Biochemist: This site poses a mixed chemical problem: a mostly helical surface where hydrophobic side chains lie among arginines, a lysine and glutamates. A binder has to cover the oily parts while accommodating the charges. The target is the BRCT domain of human DNA nucleotidylexotransferase, and the binder is a nanobody, numbered sequentially rather than by an antibody scheme.

The target sequence is: PQDIKFQDLVVFILEKKMGTTRRAFLMELARRKGFRVENELSDSVTHIVAENNSGSDVLEWLQAQKVQVSSQPELLDVSWLIECIRAGKPVEMTGKHQ

The starting nanobody is: QVQLQESGGGLVQAGGSLRLSCTTSGRISDDYIISWFRQAPGEEREFVGAIFWSGSTAYYADSVKGRFTISRDNAKNTFYLQMNSLKTEDTAVYYCAANESYWDVFRRERLYWGQGTQVTVSS

Computed backbone of the complex, before any changes:
């Protein structure tokens, strides 16, 4: 579907424990489907996507960053992003995505 | 259904080059990814690199960055793996693979596989 997009979502993909190549590929894949994906963490980010990281791991990583994220972004497993891409639209977040 | 056929493998001295080909057929669309994997004896298949069917930018494993290049021909049904500055650790069976882009290539989800072509790098 050509017109399905994340219009209000700003995604950042965490490289930690994912690796540079997989991250870059996922960013390109999401962008090809119309998703807005940031290269760097910024205060406009609404969703942080990670793999092999617990919620506390991601929070610890965030606190170490010099960039302040003023909103409380959603912290999600990569499975959520892949399901969105597969569906061609944002899917409801569930426990399995966290 | 997607079918893939590799060719171009062989014996080469370390420091040399080889060009592998992957000819694709069947139902392939813009949403497909073409990828290369390799498997040394006794090891798991290792991701080498990938390119979107309609894209020009390829993605590579760290172990091959700067030495290997993925490209496609003008007819868009043949993909190449150019391997330069080969090392003995590059010795493996090389596989071409394809899946729809929303399946996770890094987790090997729903890949169509070729039969493989042997690359042997001698010192």
């Amino acid at each position: 579907p050509q017109d399905i997009k994340f219009q209000d979502l700003v995604v950042f993909i965490l490289e930690k424990k994912m690796g540079t190549t997989r991250r870059a590929f996922l960013m390109e894949l999401a962008r090809r489907k119309g998703f807005r994906v940031e290269n760097e963490l910024s205060d406009s980010v609404t969703h942080i996507v990670a793999e092999n990281n617990s919620g506390s791991d991601v929070l610890e990583w965030l606190q170490a960053q010099k960039v302040q994220v003023s909103s409380q972004p959603e912290l999600l497993d990569v499975s959520w992003l892949i399901e969105c891409i597969r569906a061609g639209k944002p899917v409801e977040m569930t426990g399995k995505h966290q | 259904q997607v079918q893939l056929q590799e060719s171009g493998g062989g014996l080469v001295q370390a420091g040399g080059s080889l060009r592998l080909s992957c000819t694709t057929s069947g139902r392939i669309s813009d949403d497909y990814i073409i990828s290369w994997f390799r498997q040394a004896p006794g090891e798991e298949r290792e991701f080498v690199g990938a390119i979107f069917w309609s894209g020009s930018t390829a993605y590579y494993a760290d172990s091959v960055k700067g030495r290997f290049t993925i490209s496609r021909d003008n007819a868009k049904n043949t993909f190449y793996l150019q391997m330069n500055s080969l090392k003995t650790e590059d010795t493996a069976v090389y596989y071409c693979a394809a899946n729809e882009s929303y399946w996770d290539v890094f987790r090997r989800e729903r890949l169509y596989w070729g039969q493989g072509t042997q690359v042997t790098v001698s010192s």

Structural biologist: Every structure and outcome here is computed, with no laboratory measurement behind it. In the starting model, binder residues I33 in CDR1, F52 and Y59 in CDR2, and V105 and F106 in CDR3 gather around target F25. The binder's D31, D104, R107 and E109 form salt bridges with the target's K33, R22, E51 and R86, respectively.

Biochemist: What is your verdict on S to G at position 56: a help, a hindrance, or neither?

Structural biologist: Neither, by the prediction. This CDR2 serine has no steady target contact. Glycine grazes target R32, and the neighboring binder G55 gains a backbone hydrogen bond to that arginine, without evident benefit. The starting design stays.

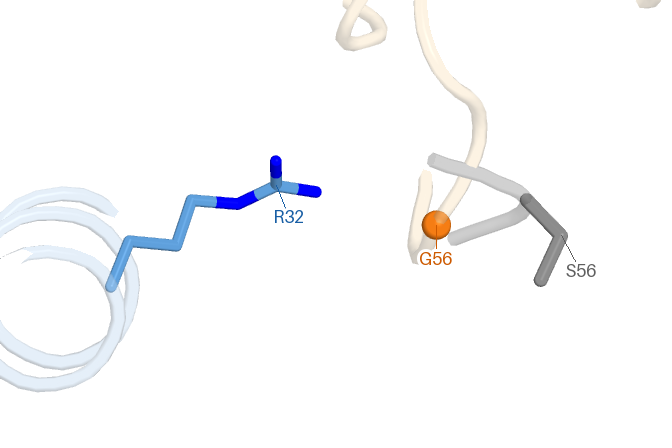
Close-up of S to G at position 56 near target R32, with the old side chain gray, the new one orange and target residues blue. Here and below, any dashes link polar atoms that lie close in one sampled model; the discussion ignores those that don't recur across predictions.

Biochemist: How does D to Q at position 104 compare with the best design so far?

Structural biologist: It is predicted to underperform badly. In CDR3, D104 forms a salt bridge with target R22, whereas the glutamine variant cannot be placed reliably on the target. Glutamine is both neutral and longer, and this step cannot separate those effects. D104 stays.

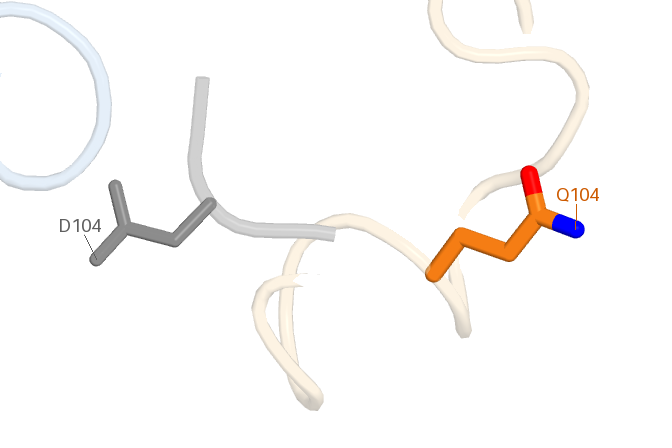
Close-up of D to Q at position 104, with the old binder laid onto the new pose.

Biochemist: With Y to D at position 102, would the complex be more or less stable?

Structural biologist: About equally stable, as modelled. This CDR3 residue trades packing against target R86 for a salt bridge with target K33. Binder A50 gains contact with target F25, while binder R107 loses its bridge to target E51 and lies against target I82, near the like charge of R86. The gains and losses may cancel, and tyrosine stays.

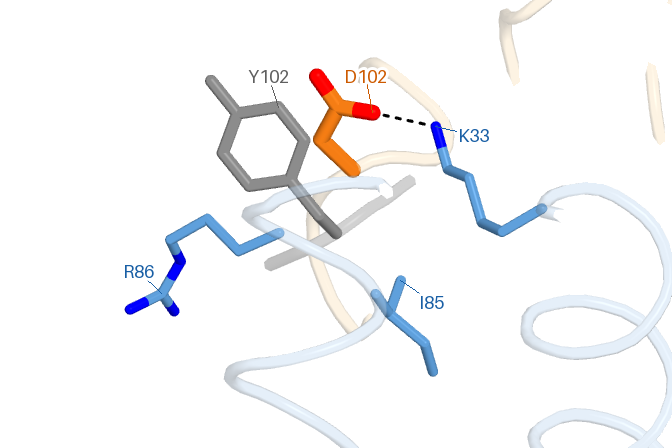
Close-up of Y to D at position 102, with target K33, I85 and R86.

Biochemist: Does Y to T at position 102 reduce affinity?

Structural biologist: No, predicted affinity increases. Both residues rest against target R86, so the contacts do not explain the gain, though compact threonine may fit the loop more easily. T102 is carried forward.

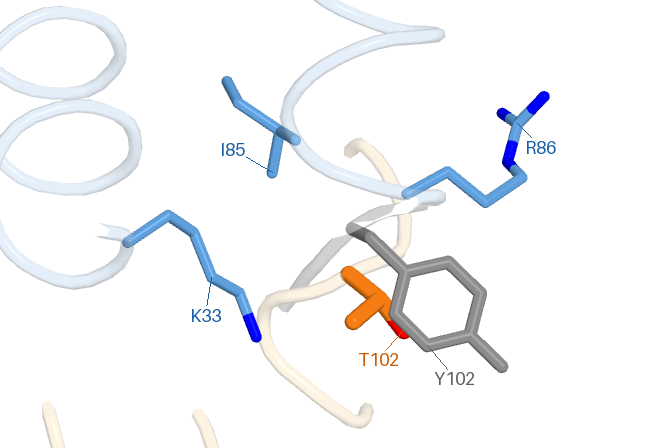
Close-up of Y to T at position 102, with target K33, I85 and R86.

Biochemist: Is S to F at position 101 likely to make the binder stickier?

Structural biologist: No, it is predicted to be far less sticky. This CDR3 serine only brushes target L29, K33 and I85, and phenylalanine leaves no convincing binding arrangement. The ring may be too bulky for the space. Serine stays.

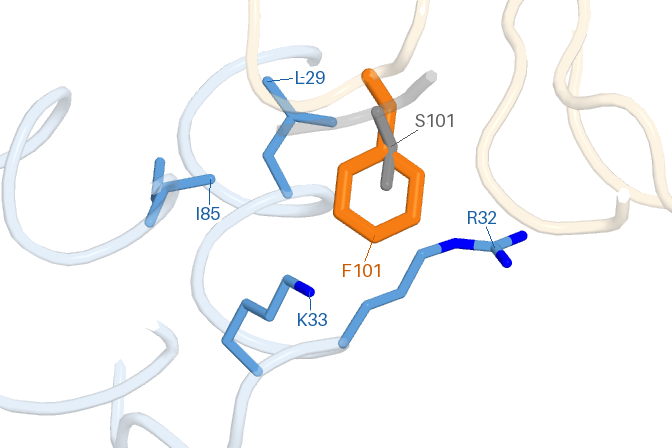
Close-up of S to F at position 101, with target L29, R32, K33 and I85.

Biochemist: Is R to Q at position 107 a help, a hindrance, or neither?

Structural biologist: A predicted hindrance. In CDR3, R107 sits near the like charge of target R22 but pairs with target E51. Glutamine only skims both. Binder S101 gains a hydrogen bond to target K33, yet the lost salt bridge may outweigh both that and the relief from repulsion. Arginine stays.

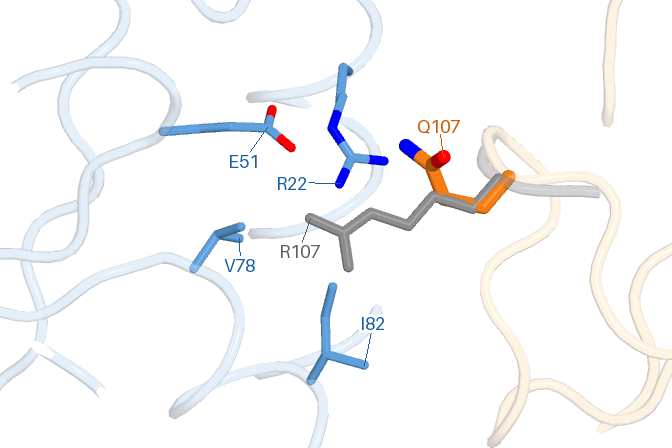
Close-up of R to Q at position 107, with target R22, E51, V78 and I82.

Biochemist: How does F to W at position 52 measure up to the best design so far?

Structural biologist: It is expected to roughly match it. Either ring in CDR2 lies against target F25, E28, L29 and R32. With tryptophan, binder D31 and S101 gain polar contacts to target K33, as does binder Y59 to target E28. However, binder S54, T102 and F106 lose contacts with target R32, R86 and T21, respectively. It looks like an even trade, and phenylalanine stays.

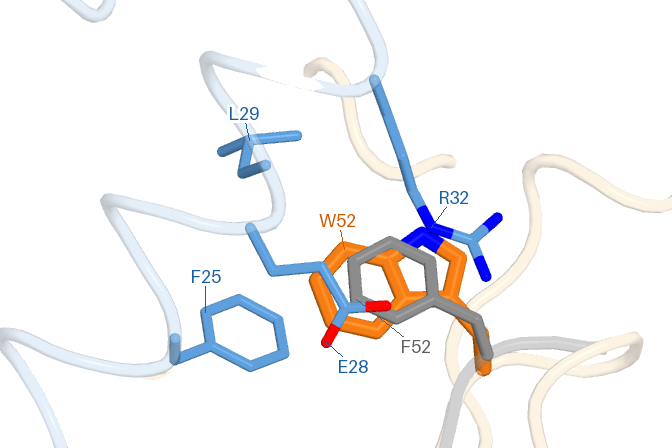
Close-up of F to W at position 52, with target F25, E28, L29 and R32.

Biochemist: Would I to V at position 33 make the complex more or less stable?

Structural biologist: More stable, in the prediction. This CDR1 residue meets target F25 before and after, so the contacts give no clear reason. Valine is one carbon smaller and may let its neighbors settle more comfortably around the ring. V33 joins T102 in the best design so far.

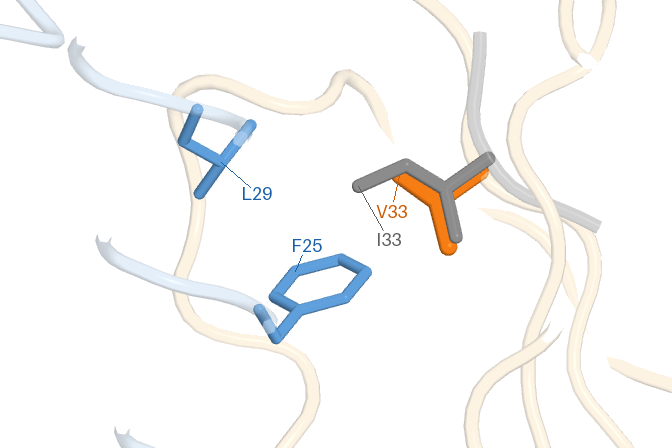
Close-up of I to V at position 33, with target F25 and L29.

Biochemist: Does S to Y at position 101 lower affinity?

Structural biologist: Yes, computed affinity falls. Serine lightly touches target L29 and I85, while tyrosine presses against target L29, R32 and K33, and binder T102 gains contact with target I85. More contact need not mean a better fit: as with phenylalanine, a ring here may strain the loop. Serine stays.

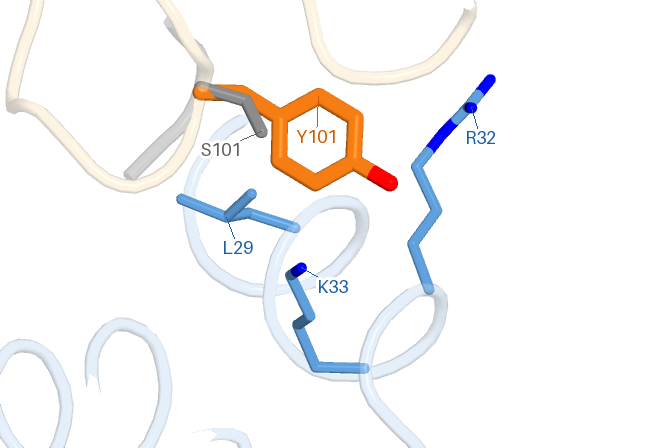
Close-up of S to Y at position 101, with target L29, R32 and K33.

Biochemist: Is T to D at position 102 likely to give a stickier binder?

Structural biologist: No, predicted binding is about unchanged. Threonine has packing and a backbone hydrogen bond with target R86, whereas aspartate merely grazes target K33, I85 and R86. Binder D104 gains packing with target L26 and I82, and binder R107 swaps its bridge to target E51 for contact with that same isoleucine. Binder F106 loses target T21. The new packing may offset the losses, and threonine stays.

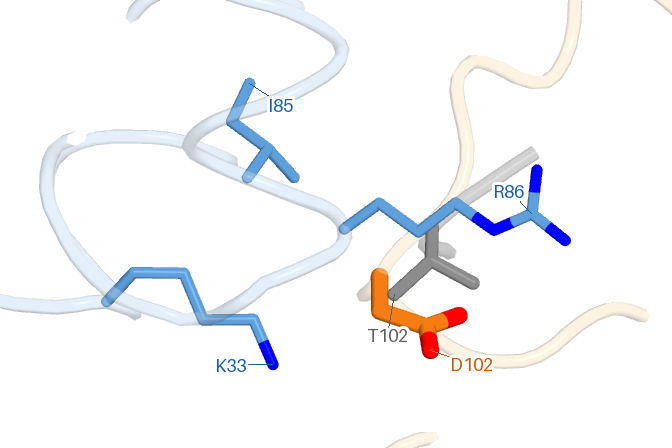
Close-up of T to D at position 102, with target K33, I85 and R86.

Biochemist: Does T to S at position 102 help, hinder, or neither?

Structural biologist: Neither, really, as computed. Serine gives up threonine's packing and backbone hydrogen bond with target R86, keeping only faint contact with target I85 and R86. Those interactions therefore seem dispensable in this design. Threonine is retained.

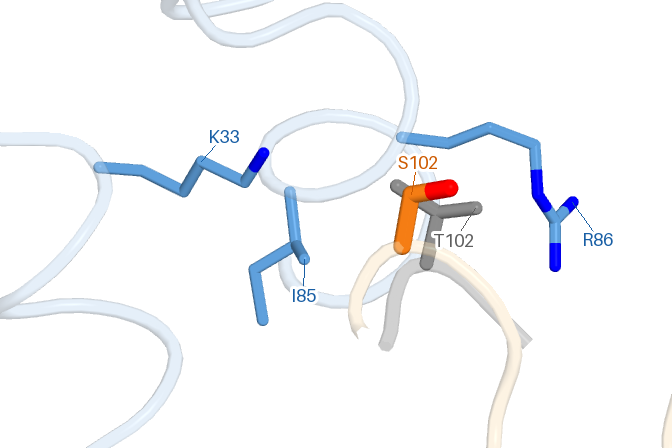
Close-up of T to S at position 102, with target K33, I85 and R86.

Biochemist: How do you rate D to N at position 104 against the best design so far?

Structural biologist: It is predicted to outperform it. The salt bridge with target R22 becomes a packing contact, and binder T102 gains packing against target I82 and I85. Binder K65 loses a hydrogen bond to target T21, and binder R107 loses both its bridge to target E51 and its closeness to target R22. Asparagine keeps aspartate's size without its charge, suggesting that glutamine's problem is length. N104 is carried forward.

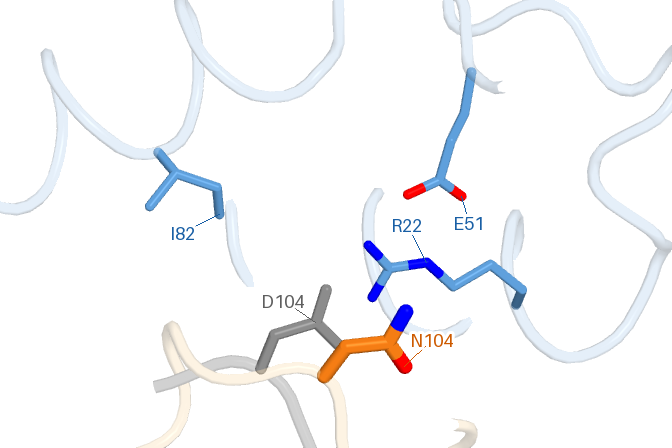
Close-up of D to N at position 104, with target R22, E51 and I82.

Biochemist: With V to L at position 33, is the complex more or less stable?

Structural biologist: Far less stable, by the prediction. Valine sits against target F25, but the leucine variant has no dependable placement. Since isoleucine is tolerated at the same size as leucine, shape probably matters: valine and isoleucine branch next to the backbone, and leucine farther out. Valine stays.

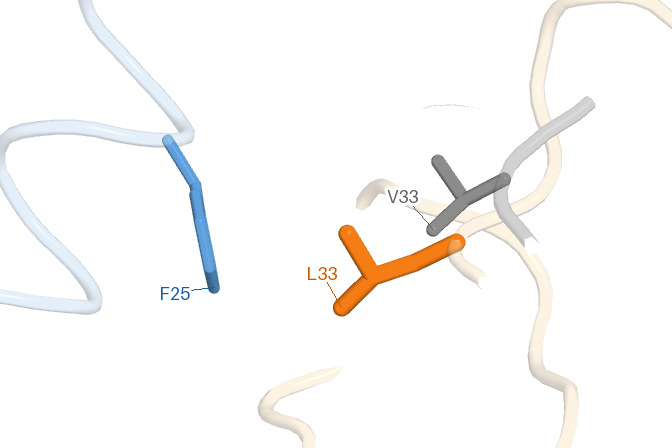
Close-up of V to L at position 33, with target F25.

Biochemist: Does N to V at position 104 reduce affinity?

Structural biologist: Yes, predicted affinity drops sharply. Asparagine lies against target R22, while valine leaves the binding arrangement uncertain. Taken with aspartate and glutamine, this suggests the position needs a side chain that is both short and polar. Asparagine stays.

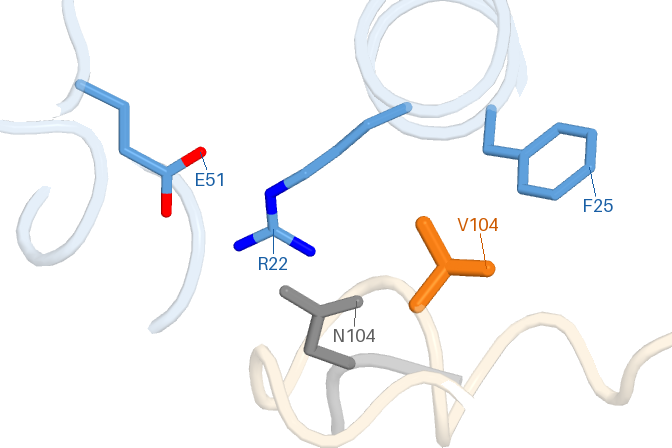
Close-up of N to V at position 104, with target R22, F25 and E51.

Biochemist: Would S to D at position 54 make the binder stickier?

Structural biologist: No, it is expected to be much less sticky. This CDR2 serine hydrogen bonds to target R32. Aspartate could in principle pair with that arginine, yet no credible complex emerges. Perhaps the carboxylate fits poorly or is repelled by nearby acidic residues. Serine stays.

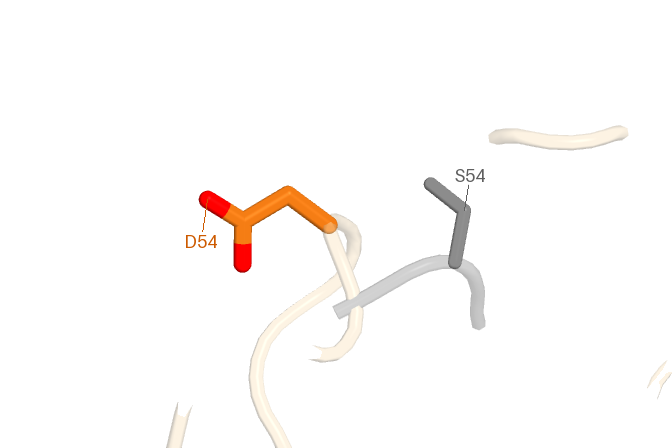
Close-up of S to D at position 54, with the old binder laid onto the new pose.

Biochemist: What is your verdict on F to E at position 52?

Structural biologist: A large hindrance to predicted binding. Phenylalanine spans target F25, E28, L29 and R32, and with glutamate the binder has no reliable position. Because tryptophan is tolerated, the likely cause is the loss of a broad aromatic surface, perhaps compounded by repulsion from target E28. Phenylalanine stays.

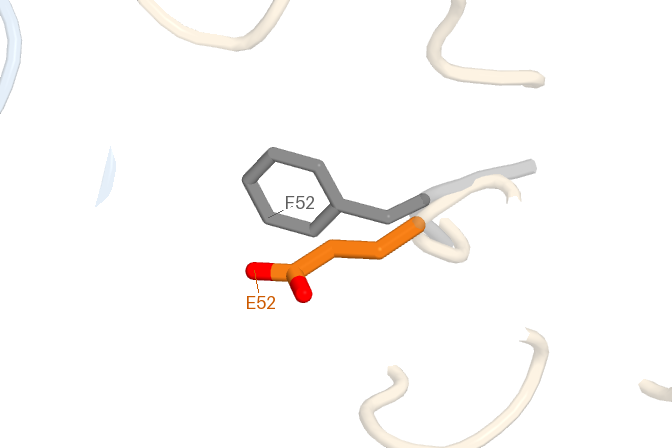
Close-up of F to E at position 52, with the old binder laid onto the new pose.

Biochemist: How does Y to K at position 59 compare with the best design so far?

Structural biologist: It is predicted to fall far short. This CDR2 tyrosine covers target A24, F25 and E28 and hydrogen bonds to that glutamate. Lysine yields no trustworthy arrangement, suggesting that a flexible positive side chain cannot replace the ring, even beside an acid. Tyrosine stays.

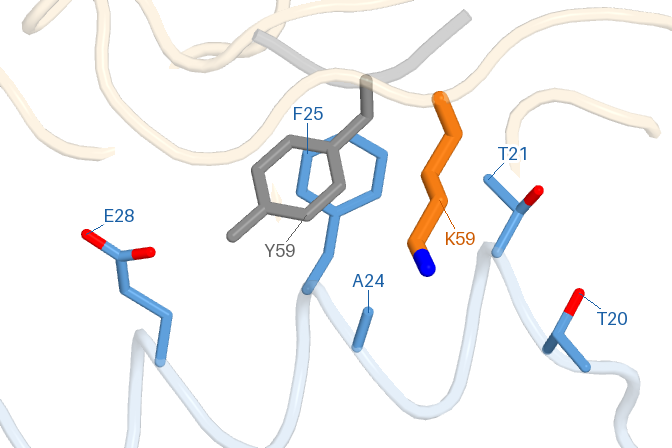
Close-up of Y to K at position 59, with target T20, T21, A24, F25 and E28.

Biochemist: Which design is best overall?

Structural biologist: The one with three mutations: I to V at position 33, Y to T at position 102 and D to N at position 104. It is predicted to bind far better than the start, although confidence in its modelled interface is moderate.

Its sequence is: QVQLQESGGGLVQAGGSLRLSCTTSGRISDDYVISWFRQAPGEEREFVGAIFWSGSTAYYADSVKGRFTISRDNAKNTFYLQMNSLKTEDTAVYYCAANESTWNVFRRERLYWGQGTQVTVSS

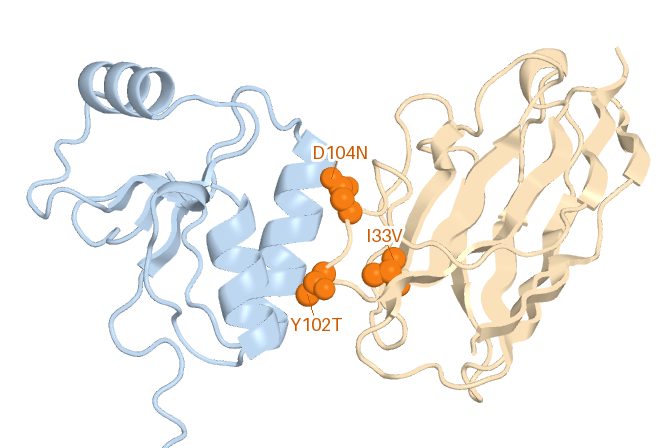
The whole final complex, with the target pale blue, the binder pale orange and the side chains that differ from the start as orange spheres.

Biochemist: So what does this target want from a binder?

Structural biologist: The predictions favor a hydrophobic cluster around target F25, with a small beta-branched residue at binder position 33 and aromatic rings at 52 and 59. Binder V105 and F106 complete the cluster, binder W103 leans on target R86, and binder D30 and D31 pair with target R32 and K33, though no step tests those five.

Around that center, they favor compact polar residues on the binder: serine at 54 facing target R32, serine at 101, and asparagine at 104 against target R22. Binder position 102 is more forgiving, with threonine ahead of tyrosine but later matched by serine and aspartate. At binder position 107 they prefer arginine to glutamine, although its salt bridge is absent from the final model.

In the binder, they disfavor rings at 101, leucine at 33, glutamine or valine at 104, glutamate at 52, aspartate at 54 and lysine at 59. On this surface, an opposite charge nearby appears to be a poor reason to give up a side chain whose shape already fits.